# Tuning an antibody Fv against a BrnT family toxin

The target, a bacterial BrnT family toxin: MALEFEWDENKATANYQKHGISFDEAKTVFNDPFSLTIADPQHSLDEDRYIDIGLSAKGRILVIVYTERKSKIRIISCRQATAREQSTYEQQ

The starting antibody Fv: VH: QVQLVQSGAEVKKPGASVKVSCKAFGYTFTSHAIHWVRQAPGQGLEWVGWINTFRGSTNYAQKFQGRVTMTRDTSISTAYMELSRLRSDDTAVYYCARDYFPEEPEDIWGQGTMVTVSS VL: DIQMTQSPSSVSASVGDRVTIACRASESIDSALNWYQQRPGKAPQLLIYAASRLQSGVPSRFSGSGSGTDFTLTINSLQPEDFATYYCQQDYKWPLTFGGGTKLEIK

Folding the sequences together gives this model.
């Protein structure tokens, strides 16, 4: 079943300027069968937020903050994984 | 009980090598990487490197590149750090430490291994 | 390499005091900063991870703050067991690097 994605284009532009990662790349992490999903309870006032750590189509390990809205994945932010996060992902 | 148990103290002469072991208990050894950190007497902590215990890949601090080799034997749940061409300023306590998962870190360190390099 | 600078290198304080320790990274490490406590003759123990999150079992008198390059460890109402050496450590990029340490002594 194909996942559907959405995001705020202004947030996507700001994220690219800050981190150099497009949300089009970020969504490819959801094709990684080895991605790790972590609940983000510190930001869950209205909607539960999640953090995925996984490999993008460009071959880098990313951290994606997102929510699930109806039947879509809403991408909030993305960045490259830190050394510790990379180590965790690679230890699988 | 999750723990890391290191080999005993070593006394070495300059130019020799030392190999310190770190045996894991109470968890799946290949689920977490192992870091090596050293501390000279009266000094601060210094990261030496780490090993991916599943794949065997390593990353070393530049200062130790070419003198340190980190390995593991998954059949006995043991990581090793070998430091060659020892000199007096390699005298330190060497710790192994388990890497941790981001959401619920468990801080597990070995007891430390004193390596003394003296003529 | 990311250099981690701690200040002060030592501090004298009395039981009940509030103590702050600073750590500065040579480049932004976002919130990828850990604080360790080391008692004499013992291995380090993790106090705080991700700049501000307390490790399980750490008393609430410890707190961490900061992001980017400037970070602070605060101990409110210092207790006798808190006299130790404290290290910051970044895990943002390889190689991992520690600050030089801050020794907290009884006044």
């Amino acid at each position: 079943m194909a996942l559907e994605f959405e995001w705020d284009e202004n947030k996507a532009t700001a994220n690219y300027q800050k981190h150099g990662i497009s949300f089009d790349e970020a969504k490819t992490v959801f094709n990684d069968p080895f991605s790790l999903t972590i609940a983000d309870p510190q930001h869950s006032l209205d909607e539960d937020r999640y953090i995925d750590i996984g490999l993008s189509a460009k071959g880098r390990i990313l951290v994606i903050v997102y929510t699930e809205r109806k039947s879509k994945i809403r991408i909030i932010s993305c960045r490259q994984a830190t050394a510790r996060e990379q180590s965790t992902y690679e230890q699988q | 009980q999750v723990q890391l148990v290191q080999s005993g103290a070593e006394v070495k002469k300059p130019g020799a090598s030392v190999k310190v072991s770190c045996k894991a208990f109470g968890y799946t050894f290949t689920s977490h990487a192992i870091h090596w950190v050293r501390q000279a007497p009266g000094q601060g902590l210094e990261w030496v490197g780490w090993i991916n215990t599943f794949r065997g890949s390593t990353n070393y601090a530049q200062k130790f590149q070419g003198r340190v080799t980190m390995t593991r034997d998954t059949s006995i749940s043991t990581a090793y750090m070998e430091l060659s061409r020892l000199r007096s300023d390699d005298t330190a306590v060497y710790y192994c430490a388990r890497d941790y998962f981001p959401e619920e870190p468990e801080d597990i360190w070995g007891q430390g291994t004193m390596v003394t390099v003296s003529s | 390499d990311i250099q981690m600078t701690q200040s002060p290198s030592s501090v004298s304080a009395s039981v009940g005091d509030r103590v702050t320790i600073a750590c500065r990274a040579s480049e932004s490490i976002d919130s990828a900063l850990n604080w360790y406590q080391q008692r004499p003759g013992k291995a380090p123990q993790l106090l705080i991870y991700a700049a501000s999150r307390l490790q399980s079992g750490v008393p609430s008198r410890f707190s961490g703050s900061g992001s980017g390059t400037d970070f602070t460890l605060t101990i409110n109402s210092l207790q006798p067991e808190d006299f130790a050496t404290y290290y910051c450590q970044q895990d943002y990029k390889w190689p991992l690097t520690f600050g030089g340490g801050t020794k907290l002594e009884i006044k």

The site centres on the toxin's C-terminal stretch, T82 to Q92, which is mostly helical, and extends to I38 on a nearby strand. Antibody residues carry the prefix HC (heavy chain) or LC (light chain), and residues without a prefix belong to the target. Numbering is sequential along each chain.

At the start, CDR-L3 lies against T82, A83, R84 and S87, while CDR-H3 meets R84, S87, T88 and I38. CDR-H1 and CDR-H2 gather around E90, Q91 and Q92. All structures and changes in binding here come from computation, not experiment. Each step is made from, and compared with, the best design so far, called the working design.

## 1. LC D91Y and LC W94M

Put simply, with LC D91Y and LC W94M the antibody is predicted to hold the target about as tightly as before. LC Y91 still rests against R84 but gives up the aspartate's salt bridge and backbone hydrogen bond to it. LC M94 keeps the tryptophan's contact with A83 and loses S87.

Meanwhile, HC W50 settles against R84 and S87, which may offset the losses, and HC E103 comes near the similarly charged D40. Neither replacement is kept.

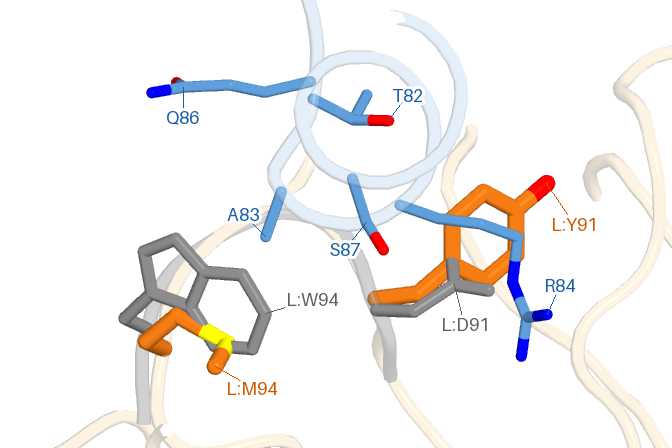
LC D91Y and LC W94M beside T82, A83, R84, Q86 and S87, with old side chains in gray, new ones in orange and target residues in blue. Dashes in these pictures mark polar contacts in a single prediction; the text follows the consensus of the predictions, so the two can differ.

## 2. HC F54K

With HC F54K, predicted affinity improves over the working design. The phenylalanine in CDR-H2 only leans on Q92, whereas lysine also donates a hydrogen bond to its backbone. A flexible, positive side chain plausibly suits this polar chain end better than a ring does.

Nearby, HC W50 gains packing and a hydrogen bond with S87, and HC T53 adds a backbone hydrogen bond to Q91. The replacement is carried forward.

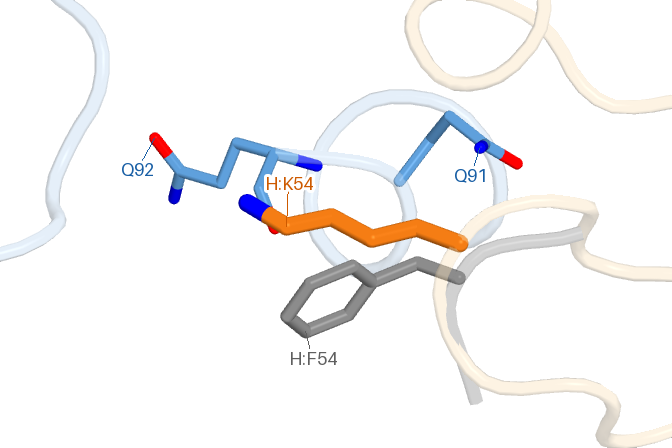
HC F54K with target residues Q91 and Q92.

## 3. HC D99E, HC Y100W and HC P102Y

Consider HC D99E, HC Y100W and HC P102Y, all in CDR-H3. Together they raise the computed affinity. HC E99 keeps the hydrogen bond to S87 but lacks the salt bridge that aspartate makes with R84 in the working design. HC W100 lies against R84 as tyrosine does, with a hydrogen bond now made through the backbone. HC Y102 touches only E85, where proline also reaches R84 and T88, and LC Y92 loses T82.

These contacts do not readily explain the gain, and no single replacement can take the credit. All three are kept.

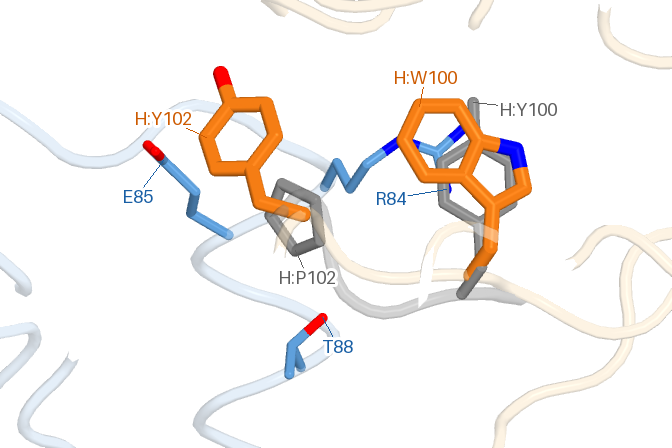
HC P102Y and HC Y100W with target residues R84, E85 and T88.

## 4. HC R55K and HC F101W

The thing to know about HC R55K with HC F101W is that the pair strengthens the modelled interaction. In CDR-H2, HC K55 retains arginine's hydrogen bond to the E90 backbone and drops the one to Q92. In CDR-H3, phenylalanine reaches only T88, but HC W101 spreads across I38, I53, R84, E85 and T88. LC Y92 also regains T82.

The larger ring links the helix to hydrophobic strand residues, a likely source of the gain, although the replacements are not tested separately. Both join the working design.

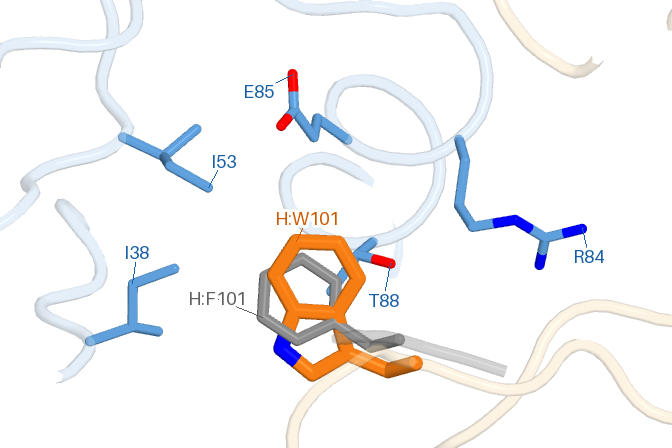
HC F101W with target residues I38, I53, R84, E85 and T88.

## 5. HC H32Q and LC D91L

The affinity of the variant with HC H32Q and LC D91L is estimated to be far lower than that of the working design. HC position 32, in CDR-H1, only grazes Q91 either way. LC L91 preserves the backbone hydrogen bonds to A83 and R84 but cannot form the R84 salt bridge, and LC A32 picks up contact with T82.

Losing the charge pair is a plausible cause. Step 1 tolerates that loss, perhaps because HC D99 is still available to partner R84, or because tyrosine suits arginine better than leucine does. Both replacements are dropped.

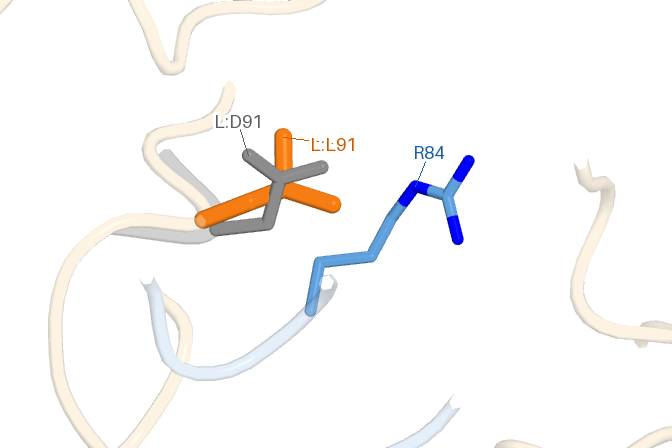
LC D91L with target residue R84.

## 6. HC E103R

Computation places HC E103R about level with the working design. Both side chains at this CDR-H3 position rest on I38, suggesting that the contact depends on their hydrocarbon portions more than on charge. Elsewhere, LC Q89 gains a hydrogen bond to R84 and HC W101 loses E85. The working design keeps glutamate.

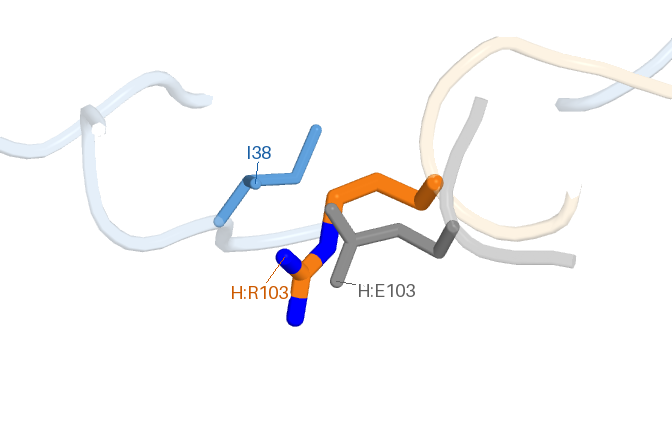
HC E103R with target residue I38.

## 7. HC W101L and HC E103D

Put simply, HC W101L and HC E103D are expected to make the antibody stick less tightly. Of the tryptophan's broad footprint, leucine retains only T88. The shorter HC D103 scarcely reaches I38, and LC Y92 loses T82. Both replacements withdraw packing from the strand surface, so either could contribute. Neither is kept.

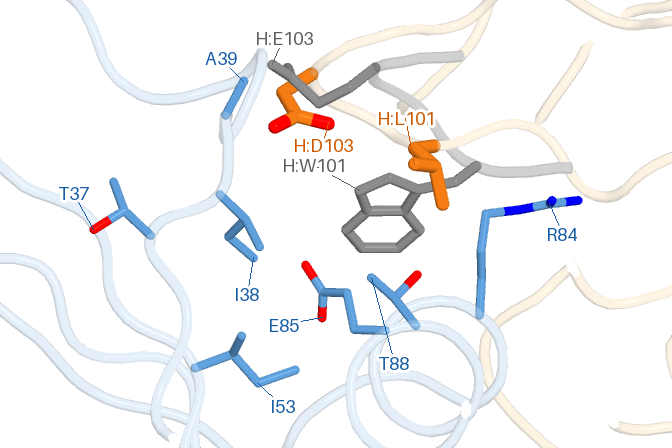
HC W101L and HC E103D with target residues including I38, I53, R84, E85 and T88.

## 8. HC E99D, HC W100Y and HC W101F

With HC E99D, HC W100Y and HC W101F, predicted affinity falls sharply. All three restore starting residues. HC D99 recovers its salt bridge to R84, and HC Y100 still packs and hydrogen bonds there, but HC F101 retreats to T88 alone.

The recovered salt bridge evidently does not make up for what is lost. Read alongside steps 4 and 7, this points toward the value of tryptophan at HC 101 without isolating it. The working design stands.

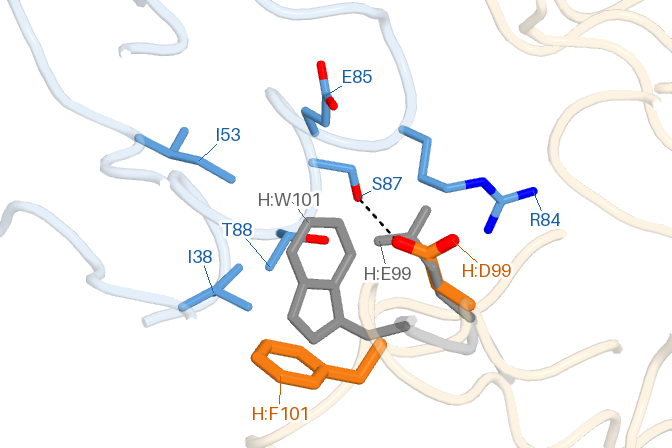
HC W101F and HC E99D with target residues I38, I53, R84, E85, S87 and T88.

## 9. HC S31F, HC T53V and LC R53T

Consider HC S31F, HC T53V and LC R53T. Relative to the working design, they lower the modelled affinity. HC position 31, in CDR-H1, stays at the fringe of Q91, and LC T53, in CDR-L2, gives up a faint contact with P41.

The clearest change is in CDR-H2. Valine resembles threonine in shape but has no hydroxyl, and the hydrogen bonds from HC T53 to Q91 disappear. This may explain the decline, though HC W101 also loses R84. The set is discarded.

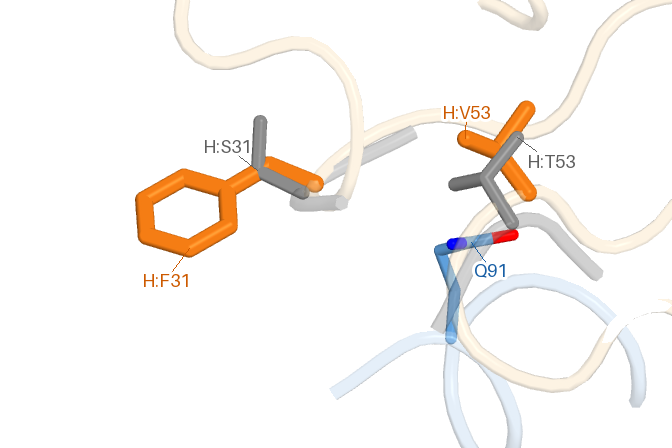
HC T53V and HC S31F with target residue Q91.

## 10. HC E99Q, HC Y102K and LC D91S

The thing to know about HC E99Q, HC Y102K and LC D91S is that together they greatly weaken the predicted interaction. In the working design, these positions respectively hydrogen bond to S87, lie against E85 and form the salt bridge with R84.

The variant cannot be placed reliably on the target, so its contacts are unknown. Removing two acids and adding a lysine near the positive R84 could be unfavorable, but that is an inference from chemistry alone. None is kept.

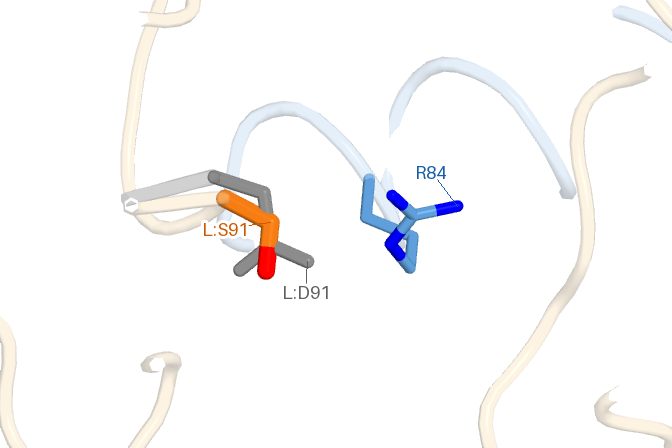
LC D91S with target residue R84, the variant laid onto the working design's pose.

## 11. HC H32S, HC A33Q and LC W94M

The variant carrying HC H32S, HC A33Q and LC W94M has an estimated affinity far below that of the working design. Beforehand, HC H32 grazes Q91, the HC A33 backbone hydrogen bonds to it, and LC W94 covers A83 and S87. Afterward, no dependable arrangement of the complex emerges.

Glutamine might crowd the space around Q91. LC W94M is tolerated in step 1, but in different company, so the cause remains open. All three are dropped.

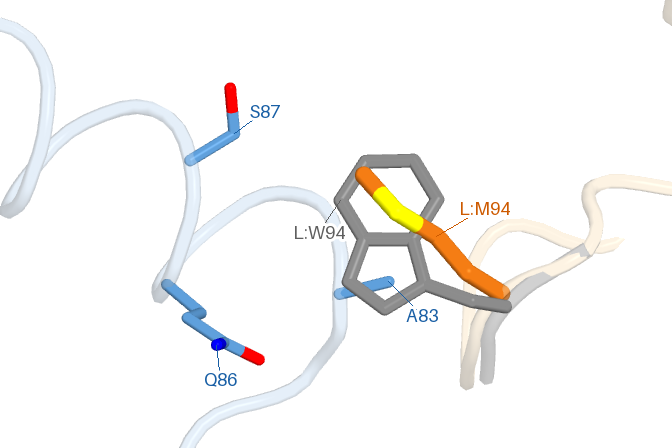
LC W94M with target residues A83, Q86 and S87, the variant superimposed on the working design's pose.

## 12. HC K54R, HC E99D and LC D91L

Computation puts the combination of HC K54R, HC E99D and LC D91L far below the working design. The outgoing residues contact Q92, S87 and the A83–R84 segment, respectively, and the new complex is too uncertain to interpret.

LC D91L also appears in step 5, which makes it a suspect. Restoring HC D99, a possible alternative partner for R84, does not rescue this combination. The working design is unchanged.

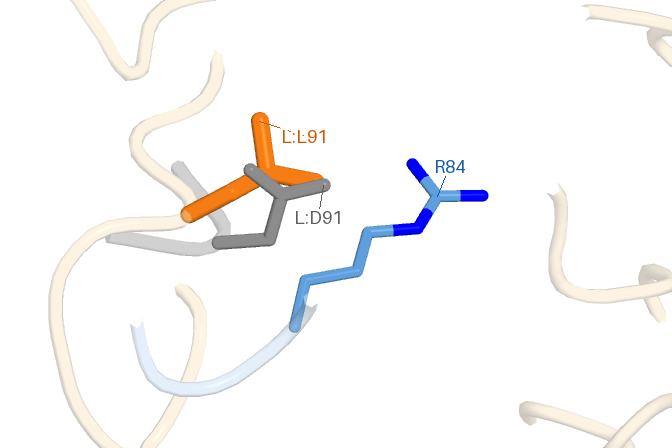
LC D91L beside R84 of the target.

## 13. LC W94Y

Put simply, LC W94Y is predicted to make the antibody stick much less tightly. Tyrosine keeps this CDR-L3 contact with A83 and even adds a hydrogen bond to its backbone, but no longer reaches S87. HC W50 also loses its packing and hydrogen bond with S87, and HC W101 loses I38.

The tryptophan therefore seems to support neighboring heavy-chain contacts. With methionine here in step 1, HC W50 does lie against S87, which may explain the milder result. LC W94 stays.

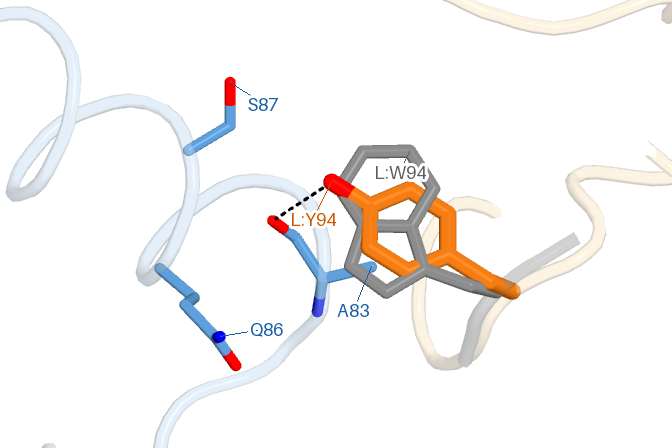
LC W94Y with target residues A83, Q86 and S87.

## 14. LC N34Y and LC W94Q

With LC N34Y and LC W94Q, computed affinity is greatly diminished. LC position 34, in CDR-L1, remains marginal to R84, while LC Q94 loses S87 and only brushes A83.

The heavy-chain contacts shift as well. HC W50 gains A83 and R84 but loses its hydrogen bond to S87. HC E99 gains R84, HC W101 loses it, and HC Y102 loses E85. As in step 13, the disturbance appears to spread beyond the replaced residues. Neither replacement is kept.

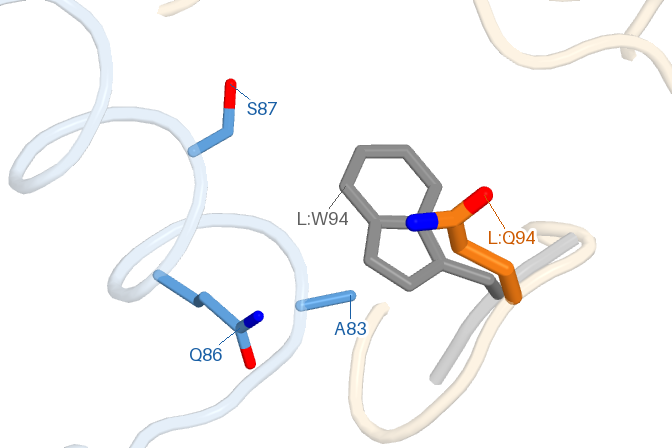
LC W94Q with target residues A83, Q86 and S87.

## 15. HC W100S

Consider HC W100S. It lowers the predicted affinity relative to the working design. Serine keeps the backbone hydrogen bond to R84 but cannot supply the ring's packing. HC Y102 trades E85 for I38, and LC Y92 loses T82.

Because this replacement comes alone, it shows that the side chain matters in the model, probably by offering arginine a broad aromatic face. HC W100 stays.

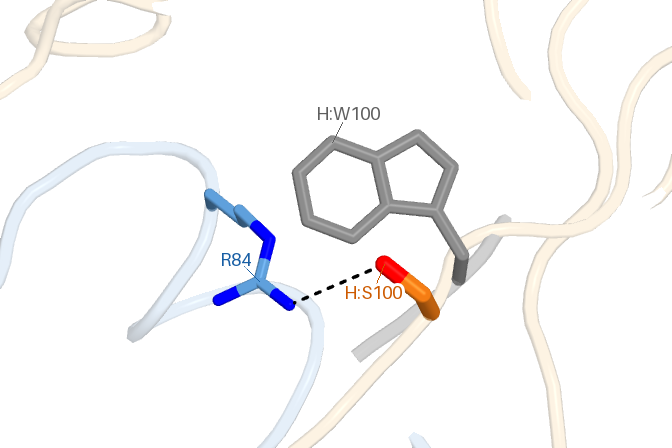
HC W100S with target residue R84.

## The resulting design

The best design overall is the one reached in step 4: VH: QVQLVQSGAEVKKPGASVKVSCKAFGYTFTSHAIHWVRQAPGQGLEWVGWINTKKGSTNYAQKFQGRVTMTRDTSISTAYMELSRLRSDDTAVYYCAREWWYEEPEDIWGQGTMVTVSS VL: DIQMTQSPSSVSASVGDRVTIACRASESIDSALNWYQQRPGKAPQLLIYAASRLQSGVPSRFSGSGSGTDFTLTINSLQPEDFATYYCQQDYKWPLTFGGGTKLEIK

It carries HC F54K, HC R55K, HC D99E, HC Y100W, HC F101W and HC P102Y, with the light chain unchanged. Its predicted binding is far better than that of the starting design, and its interface is modelled with confidence.

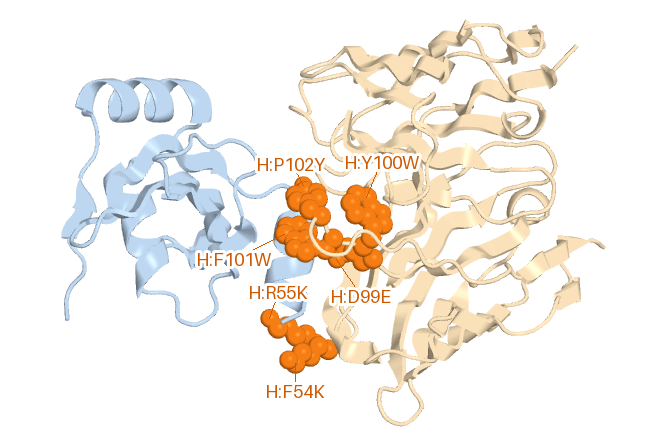
The whole final complex, with the target in pale blue, the antibody in pale orange and side chains that differ from the start as orange spheres.

## What this target wants from a binder

The predictions favor large aromatic side chains around the target's helix: tryptophan at HC 101 to reach across to I38 and I53, at HC 100 to lie against R84, and at LC 94 to cover A83 and S87 alongside HC W50. They also favor aspartate at LC 91 to pair with R84, though that evidence comes from combined replacements.

Polar partners suit the rest of the site. HC E99 hydrogen bonds to S87, HC T53 and the CDR-H1 backbone hold Q91, and HC N52 and HC K55 meet the E90 backbone. Beside Q92, lysine is preferred to phenylalanine at HC 54. At HC 103, a long side chain of either charge serves against I38.

The predictions argue against shrinking the key tryptophans, even in exchange for a new hydrogen bond. More tentatively, they disfavor leucine at LC 91, added bulk at HC 33 and loss of the hydroxyl at HC 53.